# Editing a nanobody against a plasmid stabilization protein

A histidine, able both to stack against side chains and to hydrogen-bond, stands out on a helix of our target, a bacterial plasmid stabilization system protein.

Target: MPAVVRPTSAACADLLAAHDWYEHQSPGLGKDFVRMADAAFAGITRQPLLFPPVHRGLRRVLLRRFPYAVYYRVDDDAIRVIAVLHTAMDLGRLGER

Starting nanobody: QVQLVESGGALVQPGGSLRLSCAASGFTGPIDAARWYRQAPGKEREWVAGMVGKLPITSYEDSVKGRFTISRDDARNTVYLQMNSLKPEDTAVYYCNVWSNGEYWGQGTQVTVSS

This is the structural model for those sequences.
């Protein structure tokens, strides 16, 4: 399908923050995090509707190896990645995105 | 030996354009994340733009959004900042920061926007 992944500026900030945090924990860990996020984006692009919405049109894909999830919505012409957040975070924080 | 070299800084008139380059050499892997910062005289260094991942995903500081574009050329291991509609308040030393098997900083390149 021709749907385009369109990450928000907030999702980019989420990724950069997590990358930096993991690199600070151990050299190379941020690199691995970014690779798992890239794999999740590729999976979302291939099968955007694979998993049902978790809440009000919001969908979620877990990263491999890391306790993070990609939150996204699927519109007719776009896949909007809204957030990349630690799985322990309150979903209420997504209401302003 | 890993090095980042910024170039492209110049004196330009308001409304002009510049493209900054941050050329990487000696890197042993892909660029995972990159950012541009700037520092004006007497001010703290501020974040301008960032990119992450393979897509890549990008974001911008509000005052440059729509005017500046971060990009990269993986074949040349180079990160760019295209700056359009330049304003005097964009006057600063611009620094690139690149993560690729480690964190690296360039030396900075001066951008001056003045009549």
């Amino acid at each position: 399908m021709p749907a385009v992944v369109r990450p928000t500026s907030a999702a980019c900030a989420d990724l950069l923050a997590a990358h930096d945090w993991y690199e600070h924990q151990s050299p190379g860990l941020g690199k691995d995090f970014v690779r798992m996020a890239d794999a999740a984006f590729a999976g979302i692009t291939r099968q955007p509707l694979l998993f049902p919405p978790v809440h009000r049109g919001l969908r979620r894909v877990l990263l491999r190896r890391f306790p993070y999830a990609v939150y996204y919505r699927v519109d007719d012409d776009a896949i909007r990645v809204i957030a990349v957040l630690h799985t322990a975070m309150d979903l209420g924080r997504l209401g302003e995105r | 030996q890993v090095q980042l070299v910024e170039s492209g800084g110049a004196l330009v008139q308001p409304g002009g354009s510049l493209r900054l380059s941050c050329a990487a050499s000696g890197f042993t892997g892909p660029i995972d994340a990159a950012r541009w910062y700037r520092q004006a005289p007497g001010k703290e260094r501020e974040w301008v733009a960032g990119m992450v991942g393979k897509l890549p995903i990008t974001s911008y500081e509000d005052s440059v959004k729509g005017r500046f574009t971060i990009s990269r050329d993986d074949a040349r291991n180079t990160v760019y900042l295209q700056m359009n509609s330049l304003k005097p308040e964009d006057t600063a030393v611009y620094y690139c920061n690149v993560w690729s098997n480690g964190e690296y900083w360039g030396q900075g390149t001066q951008v001056t926007v003045s009549s």

All structures and binding effects here are a model's estimates, not measurements. Numbering runs sequentially along each chain, without an antibody scheme. Edits always belong to the binder, and each mutant is compared with the template, the best design so far.

## R35N, I57V and S59Q

Do R35N, I57V and S59Q cost us binding?

Result: Yes, predicted binding falls sharply. The template's R35 forms a salt bridge with target D20, I57 lies against target P7, C12, L15 and F41, and S59 meets target S9 and C12. The mutant cannot be placed reliably, and no single edit can be blamed.

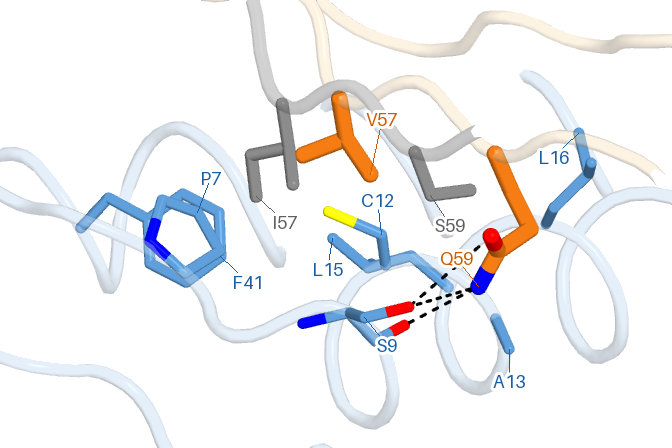
I57V and S59Q near target P7, S9 and C12, with old side chains gray, new ones orange and target residues blue. Here and below, any dashes link polar atoms that lie close in one sampled model; the description keeps to bonds found in a majority of the models.

## G50H

Is the G50H mutant worse at binding than the template?

Result: Yes, it is predicted to be far worse. Binder G50, in CDR2, only grazes target C12 and L16. With histidine, no dependable arrangement emerges, perhaps because the ring has no room.

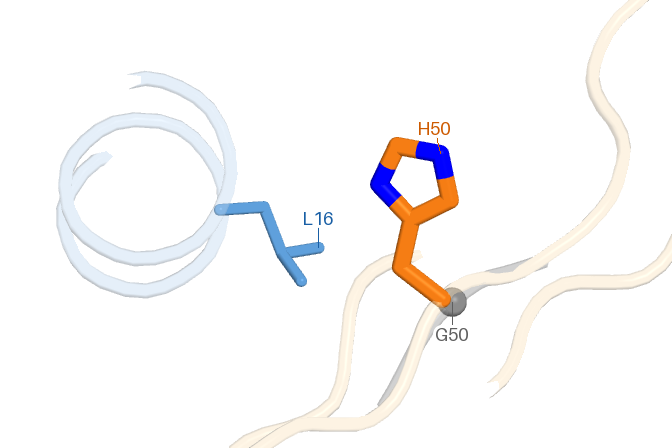
G50H beside target L16.

## G29D, D32Y and W99R

With G29D, D32Y and W99R, would the binder hold more firmly?

Result: Yes, the model expects a firmer hold. In CDR1, D29 adds a salt bridge to target K31. Y32 keeps the old aspartate's contact with that lysine, reaches target V34 and hydrogen-bonds to the histidine, H19. In CDR3, R99 stays against target H19 but lacks tryptophan's contact with E23, and binder N101 loses its hydrogen bond to target K31. The edits share the credit and enter the template together.

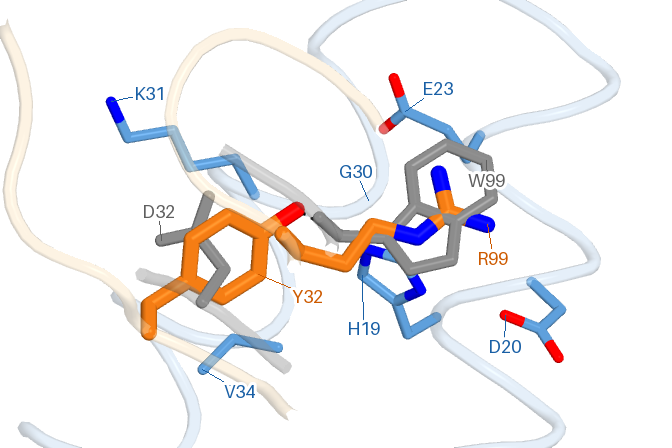
D32Y and W99R near target H19, E23 and K31.

## R99V

Does R99V cost us binding?

Result: Yes, the computed loss is large. Arginine, like tryptophan before it, reaches target H19, whereas the valine mutant has no trustworthy placement. A short, branched side chain may be unable to span the gap. R99 stays.

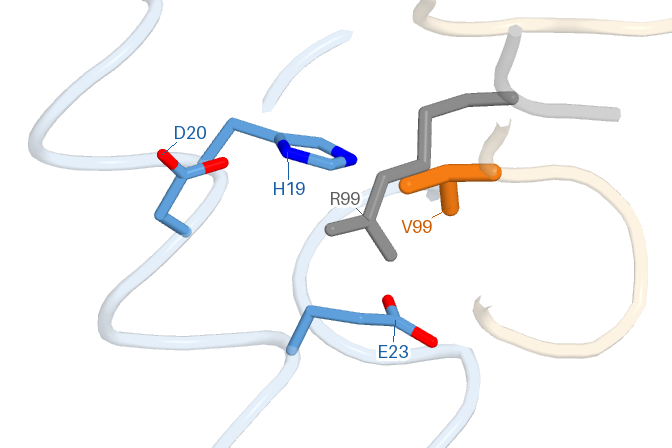
R99V near target H19, D20 and E23.

## L55I and S100G

Is the mutant with L55I and S100G a worse binder?

Result: Yes, far worse in the prediction. I55 touches target V5 and F41 just as leucine does, and G100 gives up only a faint contact with target K31. These contacts do not explain so large a drop.

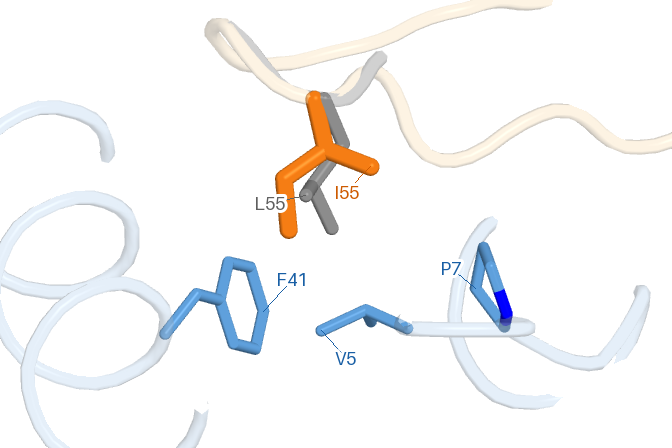
L55I beside target V5, P7 and F41.

## Y32F and G53Y

Would Y32F and G53Y tighten the hold?

Result: No, the predicted hold is much weaker, and the model finds no convincing complex. Phenylalanine lacks the hydroxyl that presumably bonds Y32 to target H19. Tyrosine at 53 adds bulk where glycine skims target V34 and D38. Either could be responsible.

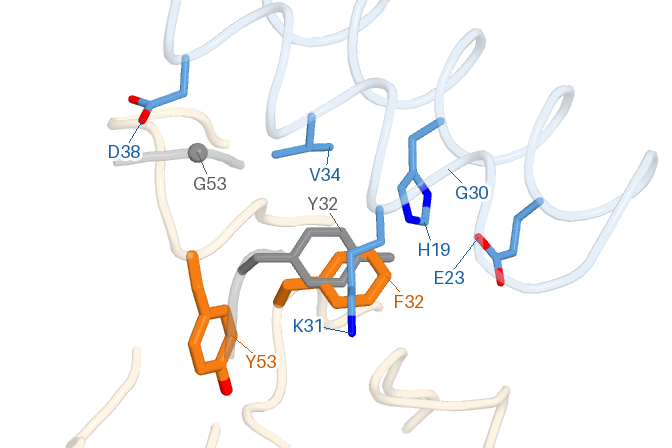
Y32F and G53Y near target H19, K31, V34 and D38.

## D29N, G53Y and L55I

Is there a binding cost to D29N, G53Y and L55I?

Result: Yes, a large predicted cost, with the binder's position left uncertain. Asparagine removes the charge that pairs binder D29 with target K31. G53Y and L55I have each appeared in another much weaker mutant, but neither has been tested alone.

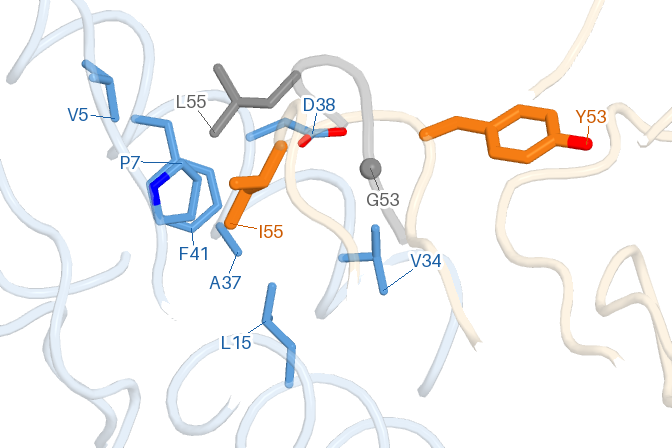
L55I and G53Y, laid onto the template's pose, near target V5, V34, D38 and F41.

## Y32W, K54L and I57V

Does the mutant with Y32W, K54L and I57V bind less well?

Result: Yes, it is modelled as worse. W32 spreads toward target E23 and G30 but loses V34 and the hydrogen bond to H19, to which binder R35 now bonds. L54 keeps lysine's backbone hydrogen bond to target D38, while V57 trades target P7 for L16. Binder S59 and R99 also lose contacts, so the cause is unclear.

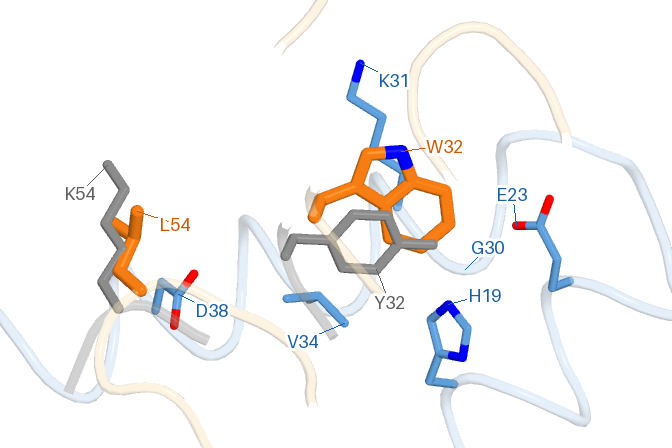
Y32W and K54L near target H19, E23, K31 and D38.

## V52Y

With V52Y, would the binder grip more firmly?

Result: No, less firmly by the model's estimate. Binder V52 nestles among target L15, L16 and V34, and tyrosine exchanges V34 for H19. Binder R99 gains a salt bridge to target E23, but those from D29 to target K31 and from R35 to target D20 vanish. The larger ring probably shifts the fit.

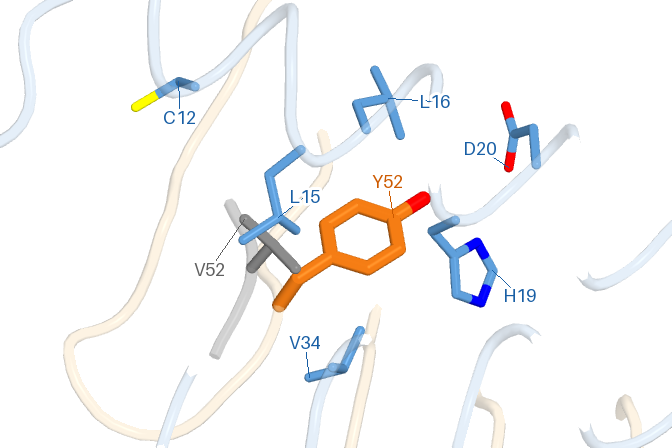
V52Y among target L15, L16, H19 and V34.

## R35L

Do we lose binding with R35L?

Result: Yes, the predicted loss is severe. Arginine pairs with target D20, rests against L16 and hydrogen-bonds to that leucine's backbone. L35 makes no lasting contact, suggesting that this position needs arginine's reach and charge.

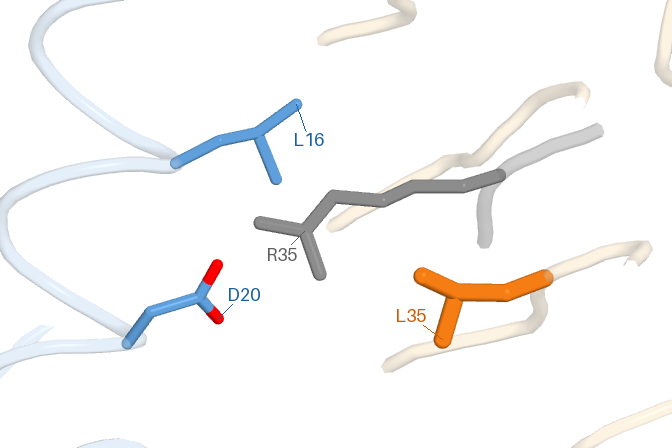
R35L near target L16 and D20.

## I57T

Is the I57T mutant a worse binder than the template?

Result: No, it is predicted to be better. Threonine keeps isoleucine's contacts with target P7, C12 and L15, and binder L55 now reaches P7 too. The smaller residue may let the loop settle, though that contact also appears in weaker mutants and cannot fully explain the gain. T57 joins the template.

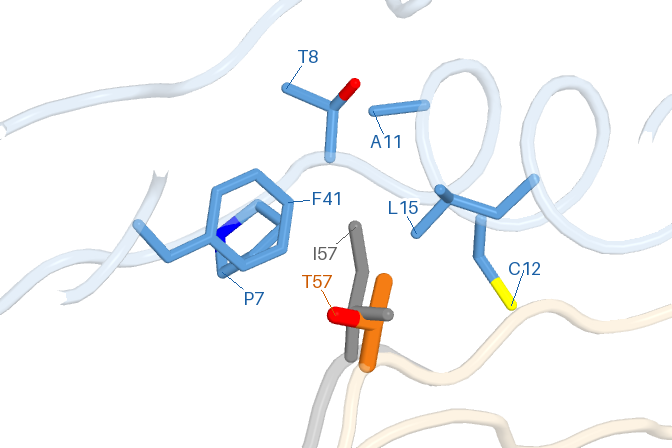
I57T beside target P7, C12 and L15.

## A33I and S59N

Would A33I and S59N give a firmer hold?

Result: Yes, the computed hold is firmer. Alanine only brushes target L16, whereas I33 lies against both L16 and H19. N59 stays beside target S9 and C12 without serine's hydrogen bonds to S9, and binder R35 no longer leans on target L16. Added nonpolar contact may outweigh these losses, but neither edit is isolated. Both are carried forward.

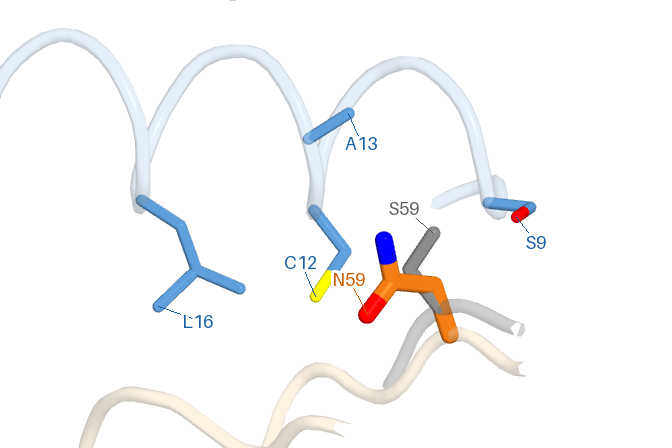
S59N near target S9, C12 and A13.

## I33L

Does I33L cost us anything?

Result: No, predicted binding is about the same. Leucine covers target L16 and H19 as isoleucine does, although binder T57 slips off target L15. Either branching pattern seems to fit. The template keeps I33.

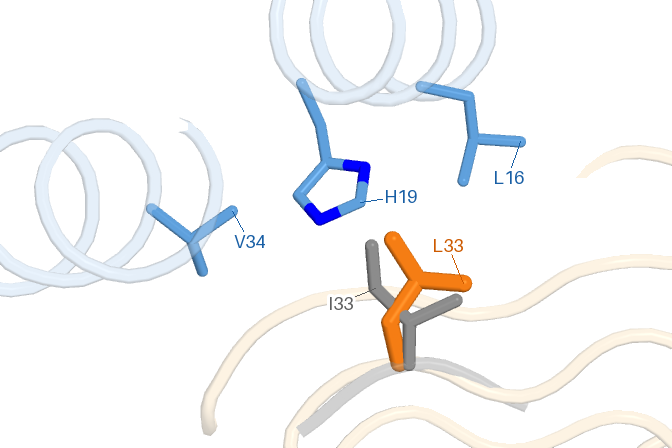
I33L beside target L16, H19 and V34.

## I33V, G53V and N59R

Is the mutant with I33V, G53V and N59R worse at binding?

Result: Yes, it is expected to be much worse, with no reliable docking. V33 offers less bulk to target L16 and H19, V53 may crowd target V34 and D38, and R59 brings a long, charged chain toward target S9 and C12. Their effects cannot be separated.

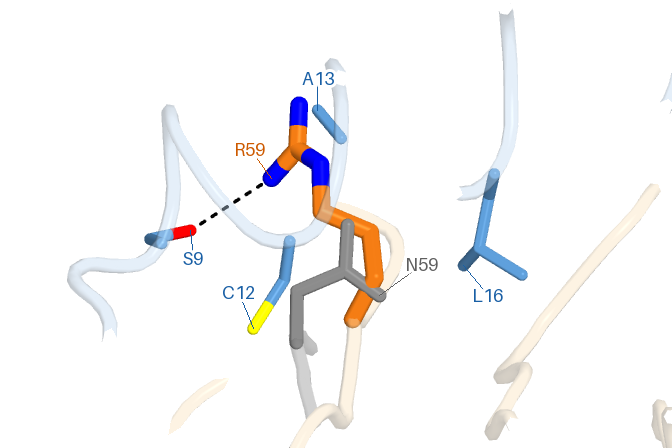
N59R near target S9, C12 and A13.

## R35A and R99V

With R35A and R99V, would the binder hold on better?

Result: No, the modelled hold is far weaker and the placement unresolved. Alanine cannot form R35's salt bridge with target D20, and valine shortens the side chain that meets target H19. This agrees with the earlier single edits at both positions.

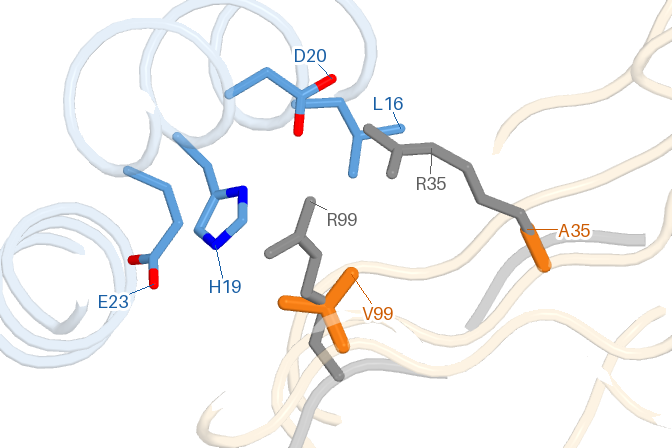
R99V and R35A, laid onto the template's pose, near target H19 and D20.

## L55F and S100Y

Do L55F and S100Y carry a binding cost?

Result: Yes, predicted binding drops. F55 keeps target V5 and F41 and adds D38 and A42, but loses P7. Y100, like serine, hardly meets target K31. The ring at 55 may fit less well than leucine, though either edit could be the cause.

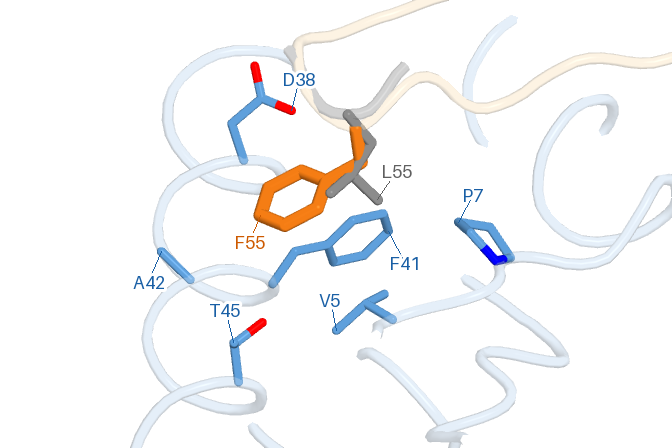
L55F among target V5, P7, D38, F41 and A42.

## The final design

The best design carries G29D, D32Y, A33I, I57T, S59N and W99R. It is predicted to bind far better than the start, with a confidently modelled interface.

Final nanobody: QVQLVESGGALVQPGGSLRLSCAASGFTDPIYIARWYRQAPGKEREWVAGMVGKLPTTNYEDSVKGRFTISRDDARNTVYLQMNSLKPEDTAVYYCNVRSNGEYWGQGTQVTVSS

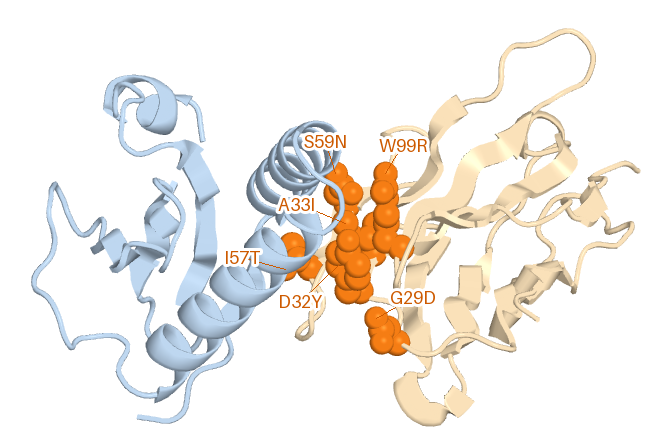
The whole final complex, with the target pale blue, the binder pale orange and side chains that differ from the start as orange spheres.

## What this target wants

The predictions favor surrounding target H19 with a hydrogen-bonding tyrosine at binder position 32, isoleucine or leucine at 33, and a long side chain such as arginine at 99. They favor complementary charges nearby: binder R35 for target D20 and, less certainly, binder D29 for target K31.

Along the nonpolar stretch, they favor modest side chains: binder V52 against target L15, L16 and V34, L55 against V5, P7 and F41, and T57 against P7, C12 and L15. Binder N59 sits by target S9 and C12, and the backbone of binder K54 bonds to target D38.

The clearest things to avoid are leucine at 35, valine at 99, histidine at 50 and tyrosine at 52. Keeping glycine at 53 and leucine at 55 also looks prudent, although their replacements were only tried alongside other edits.